The target is calcium and integrin-binding protein 1 from Obtectomera, possibly a single domain of it.

Target sequence: MGSSQSYPGLTQDVLEDYASLTYLNKGEILYLMKKFYSIGPEKIQHDFHHRFSREDILSKFHVLENNPFQDRIFSVFSSKNDDCFSFEDLVDLCSAMSAECPAVVKAAWAFRIFDLDGDNQITANDINGIVDRLTLNTKGDNVENCLDQESKRQIAKVILDEIKENARFVRRFGPPEKNCVPWWY

Starting minibinder: MKEILIRILRKFFRLNRAAFEGDREGFRRIREELLRDYREAREEGNGAVTDFVEAILDIFPDQYDRFQ

Every structure here was computed, and the binding outcomes are judgments of those predicted interfaces, not measurements.

## Candidate 1

With D51N/D62E/F67I, predicted affinity for the target stayed put. These swaps removed a charge from binder helix 3, lengthened an acidic loop residue and replaced an aromatic ring in helix 4. Neither this candidate nor the starting design could be placed reliably on the target, so there were no contacts to compare. The starting design remained the reference, the best so far.

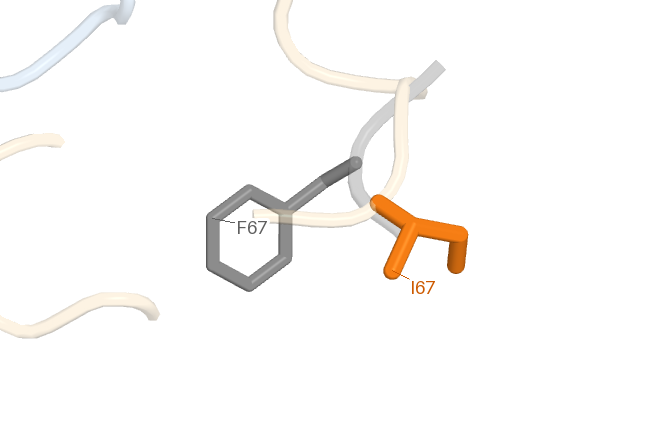
Binder swap F67I, with the old side chain gray and the new one orange; target residues, blue in these close-ups, are too distant to appear. Here and below, any dashes link polar atoms that lie close in one sampled model; a bond that most other predictions lack is treated as absent in the text.

## Candidate 2

The binder received D51P/P61L, and the computed outcome was essentially no change. One proline entered helix 3 and another left its end. Either could alter the backbone, but the binding position remained uncertain and neither swap was kept.

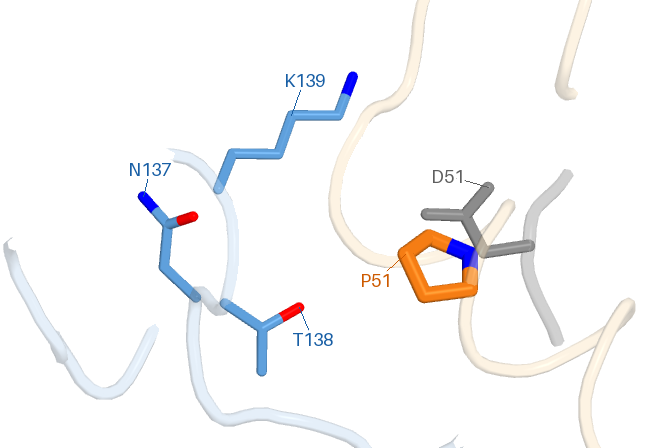
Binder swap D51P, with target N137, T138 and K139.

## Candidate 3

Adding D62E/F67I was expected to make binding no different. This was the first candidate without D51N, and again no convincing complex emerged. The starting design stayed as the reference.

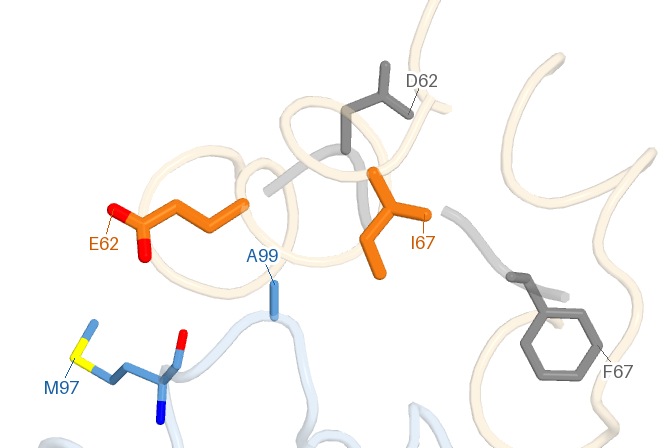
Binder swaps F67I and D62E with target M97 and A99, the old binder overlaid on the new pose.

## Candidate 4

With A48K/Q63L/Y64K/F67I, predicted affinity increased. The binder now had a credible position on the target. Its K48, in helix 3, brushed target L134, T135, L136 and N137, while the three new helix 4 residues made no consistent contact. Such light touches hardly explained the gain. F67I had already appeared twice without helping, but no individual swap could be credited. All four were carried into the new reference.

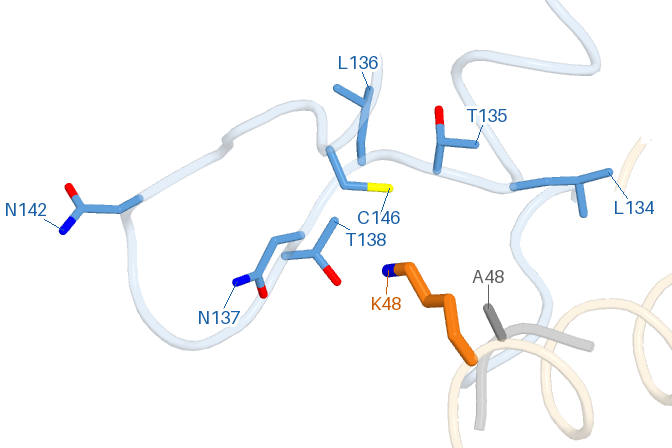
Binder swap A48K, with target residues including L134, T135, L136 and N137.

## Candidate 5

The next change was F27Y/K64F/Q68L, and modelled binding came out about the same. In binder helix 2, Y27 lay against target A103 just as the phenylalanine had. Binder K64 and Q68 had lacked steady partners; now F64 met target L32 and C94, and L68 grazed target E28. Binder F12 also gained target A110, and binder L63 gained target V63. Helix 4 could evidently reach a hydrophobic surface, but the added contacts brought no net benefit, and the reference stood.

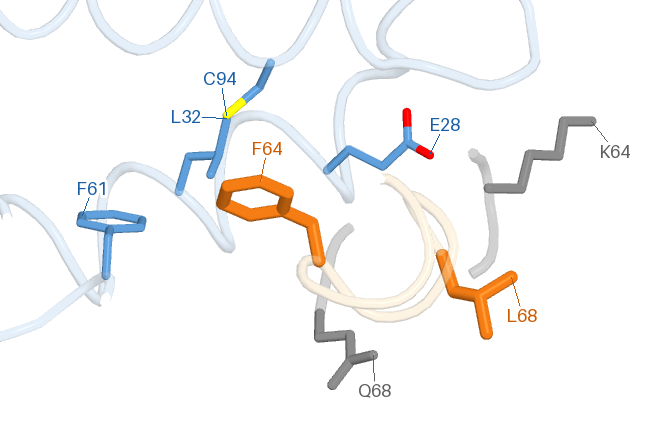
Binder swaps K64F and Q68L with target E28, L32, F61 and C94, the old binder overlaid on the new pose.

## Candidate 6

Introducing L9V/F27P/L63R was predicted to weaken binding. In the reference, binder L9 in helix 1 rested on target I159, F27 touched target A103, and L63 had no regular partner. The candidate lost that defined placement. Valine may have been too short to reach the target, and proline, lacking a backbone NH, may have disturbed helix 2. The effects could not be separated, and the swaps were dropped.

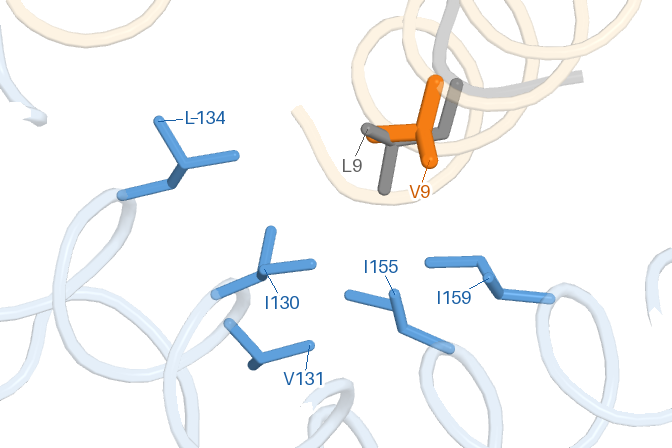
Binder swap L9V, with target I130, V131, L134, I155 and I159.

## Candidate 7

With L5W/L9V/K64L/Q68E, computed affinity fell. Binder L5 and L9 had sat against target L134 and I159, respectively, while K64 and Q68 had no lasting contacts. No dependable pose survived. Tryptophan may have crowded one hydrophobic contact while valine underfilled its neighbor. L9V had now featured in two declines, though never alone. The reference was retained.

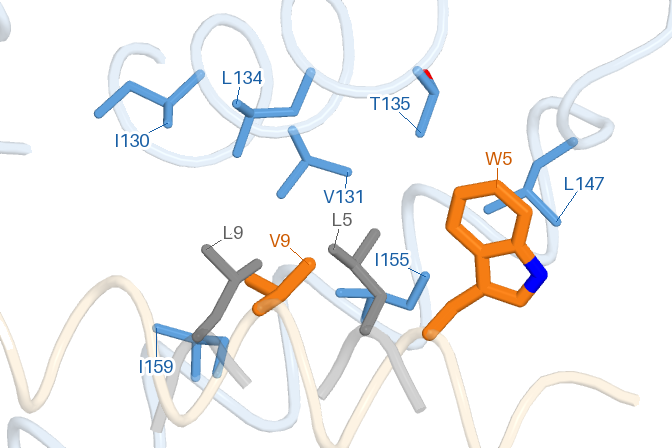
Binder swaps L5W and L9V, with target residues including L134, L147, I155 and I159.

## Candidate 8

Helix 1 was altered by R10F/F13K/A19Y/F20E, and the predicted result was a steep decline. Binder R10 had formed a salt bridge with target E162, and A19 had fitted against target A103. Binder F13 had engaged target I159, I163 and F169. Binder F20 had nestled among target V104, A107, A108, F173 and W183, with a backbone hydrogen bond to target R172.

The candidate could no longer be docked with confidence. It plausibly paid for putting charges on two hydrophobic patches, removing an ion pair and adding bulk where alanine had sufficed. Nothing was carried forward.

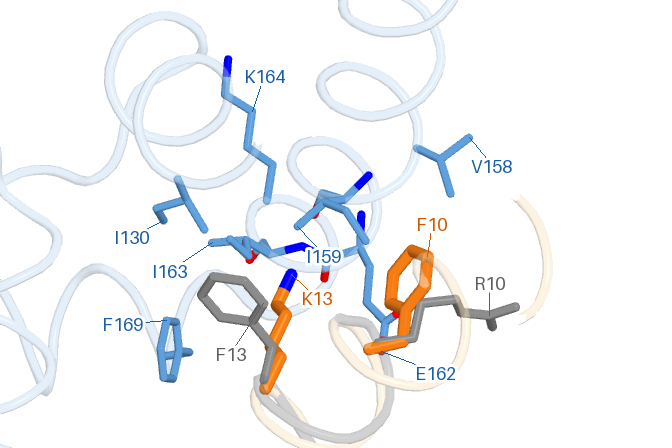
Binder swaps F13K and R10F with target residues including I159, E162, I163 and F169, the variant overlaid on the earlier pose.

## Candidate 9

Adding K2L/R17E was expected to make binding weaker. Binder K2 had lain along target S151 and I155 and hydrogen-bonded to target Q154, a bond that leucine's side chain cannot make. Binder R17 had touched and hydrogen-bonded to target N166, although it sat near the like charge of target R168. Glutamate might have relieved that repulsion, but the complex became uncertain, suggesting that the lost polar contacts mattered more. The reference was unchanged.

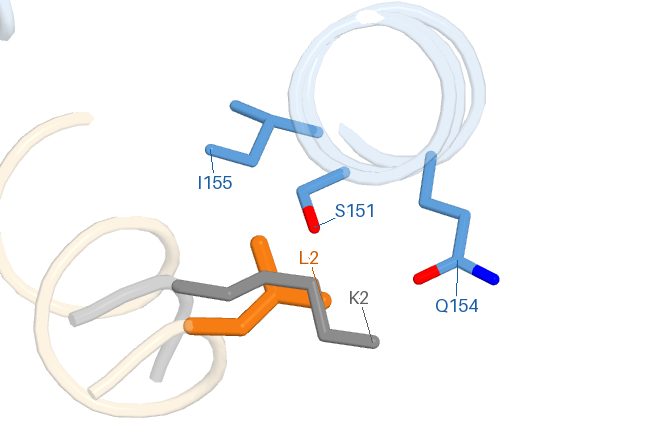
Binder swap K2L, with target S151, Q154 and I155.

## Candidate 10

With L9F/K48Q, predicted affinity decreased. Binder L9 had contacted target I159, and K48 had skimmed the target stretch from L134 to N137; afterwards the binder had no trustworthy placement. Both smaller and larger side chains at position 9 had now accompanied declines, hinting at a space suited to leucine, although losing K48 could also have contributed here. Neither swap was adopted.

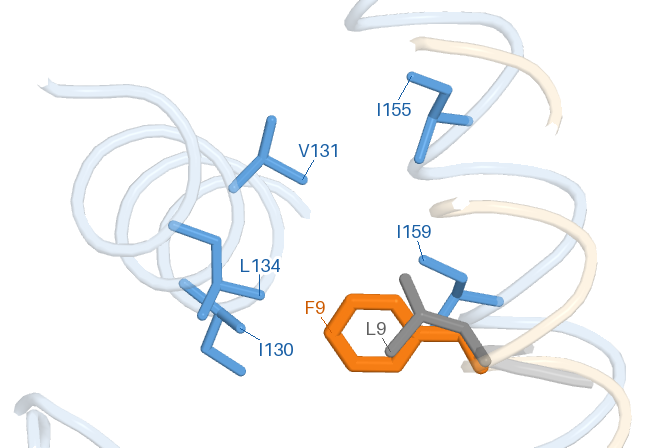
Binder swap L9F, with target I130, V131, L134, I155 and I159.

## Candidate 11

The binder was given L5M/A19V/F20H/F27M, and modelled binding declined. The original side chains had all made nonpolar contacts: L5 with target L134, A19 and F27 with target A103, and F20 with the patch around target V104 and F173. The new pose was too doubtful to interpret. Histidine kept a ring but made it more polar, and branched valine may have fitted poorly in alanine's place. The reference held.

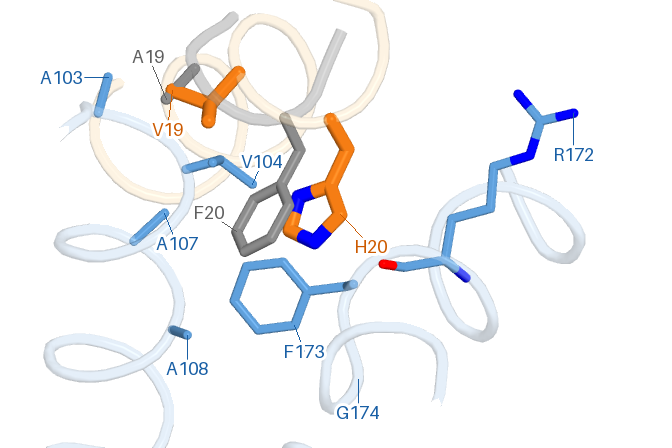
Binder swaps F20H and A19V, with target residues including A103, V104, A107 and F173.

## Candidate 12

Introducing F12A/F27Y/P61G was predicted to tighten binding. Binder A12 gave up the contact that F12 had made with target F114, and Y27 kept the one with target A103. At the end of helix 3, G61 only grazed target M97 and K106, where proline had pressed against them.

The gains appeared elsewhere. Binder L9 reached target L134, N16 hydrogen-bonded to the backbone of target A107, and R17 traded its hydrogen bond with target N166 for a salt bridge to target E162. Removing bulk and loosening the backbone may have let helix 1 settle differently, though no swap was isolated. This became the reference.

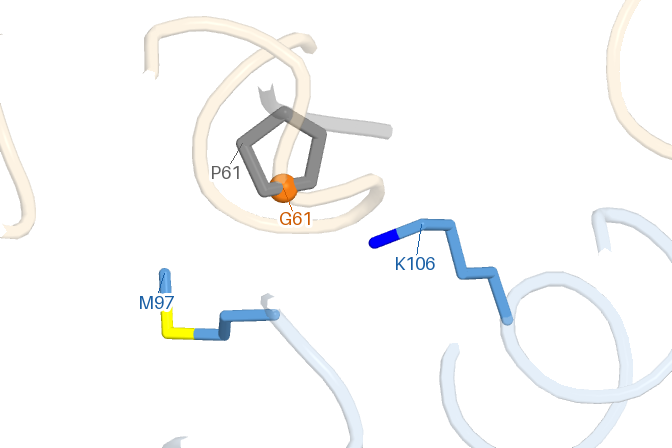
Binder swap P61G, with target M97 and K106.

## Candidate 13

With F13L/F20D/I59M/G61A, computed affinity dropped sharply. Binder F13 had been seated on target F114, I122, I159 and I163, and F20 on target V104, A107, A108, F169 and F173. In helix 3, binder I59 had met target F69, W109, A110, I113 and F114, while G61 lightly touched target M97 and K106.

With all of these altered, no reliable pose remained. Aspartate on a hydrophobic patch was a likely liability, consistent with the declines accompanying glutamate and histidine at position 20. The subtler swaps may have added to the cost. None was kept.

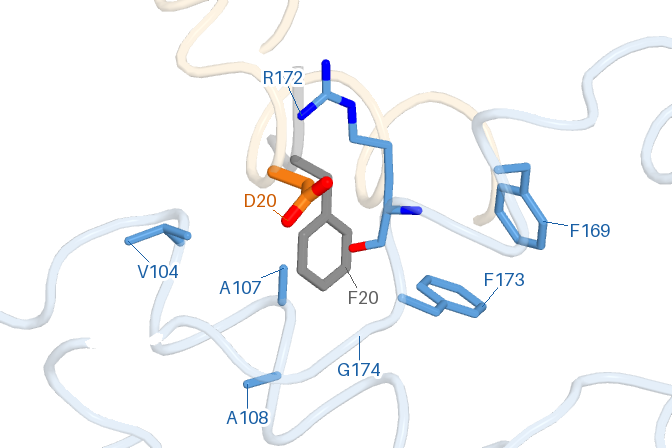
Binder swap F20D, with target residues including V104, A107, A108, F169 and F173.

## Candidate 14

The next change was V49L/K64L, and the predicted outcome was a large improvement. Binder K64 had only brushed target A99, whereas L64 settled against target L24, E28 and L32. In helix 3, L49 just reached target L134, where valine had made no steady contact. Binder K48 now leaned on target L134 and hydrogen-bonded to the backbone of target L136, and binder L5 gained target L147. In exchange, binder L9, R17 and F20 lost their contacts with target L134, E162 and A107, respectively.

Leucine plausibly anchored helix 4 on a largely hydrophobic patch. Context seemed to matter, however: K64L had been part of the decline in candidate 7, and F64 had brought no net gain in candidate 5. Both swaps joined the reference.

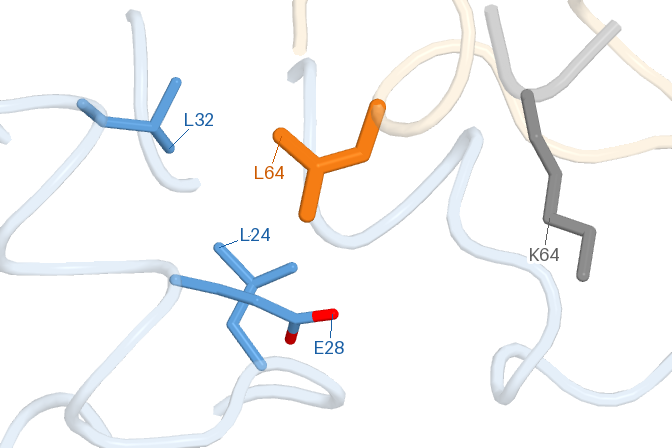
Binder swap K64L with target L24, E28 and L32, the old binder overlaid on the new pose.

## Candidate 15

Adding I8L/N16E/N46R/E54Q was expected to make binding tighter. Binder positions 8, 46 and 54 had no steady target partners before or after. E16 still rested on target A107, but exchanged asparagine's hydrogen bond to that residue's backbone for a salt bridge with target R172. Meanwhile, binder F20 lost target F169 and binder F52 lost target I130. The new ion pair was the most visible explanation, although the other swaps could have acted through the binder's fold. All four were kept.

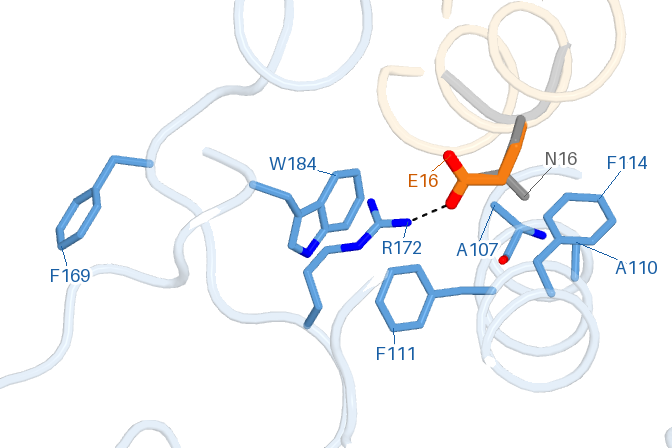
Binder swap N16E, with target residues including A107, F111, F114 and R172.

## The resulting binder

Candidate 15 was the best design overall, with a confidently modelled interface and far better predicted binding than the start. It accumulated the swaps of candidates 4, 12, 14 and 15.

Final sequence: MKEILIRLLRKAFRLERAAFEGDREGYRRIREELLRDYREAREEGRGKLTDFVQAILDIFGDLLDRIQ

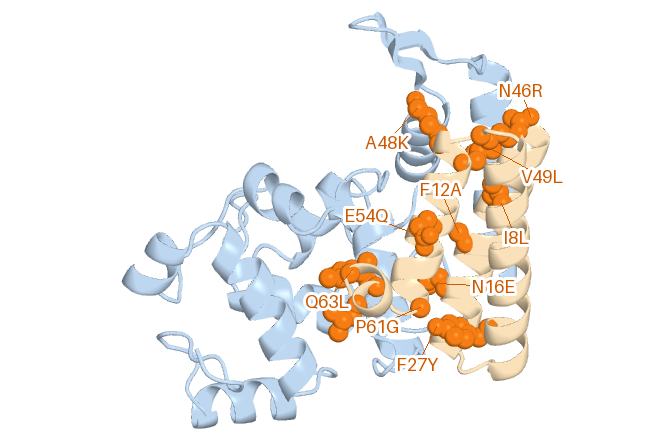
The whole final complex, with the target pale blue, the binder pale orange and side chains that differ from the start as orange spheres.

## What this target wants

The predictions favored a hydrophobic face on binder helix 1: L5 against target L134, L147 and I155, L9 against target I159, and F13 against target F114, I122, I159 and I163. They also favored small A19 beside target A103 and phenylalanine at 20, although that residue's only remaining contact in the final model was target R172.

Around this face, the preferred side chains were polar and complementary. Binder K2 hydrogen-bonded to target Q154, R10 and R14 paired with target E162, and R17 lay against target N166. Binder E16 and E21 paired with target R172 and R168, respectively.

Helices 3 and 4 supplied further nonpolar contacts. Binder F52, I56, I59 and F60 covered the surface around target F69, M97, A110 and F114, while L63, L64 and I67 reached target V63, L32 and F61, respectively. Binder K48 hydrogen-bonded to the backbone of target L136, and G61 used its own backbone to bond with target A99 and K106.

The predictions disfavored candidates with charge at binder position 13, polar residues at 20, resized side chains at 9, extra bulk at 5 or 19, proline at 27, or loss of the basic residues at 2, 10 and 17. Since every swap was tested alongside others, each of these preferences remains an inference.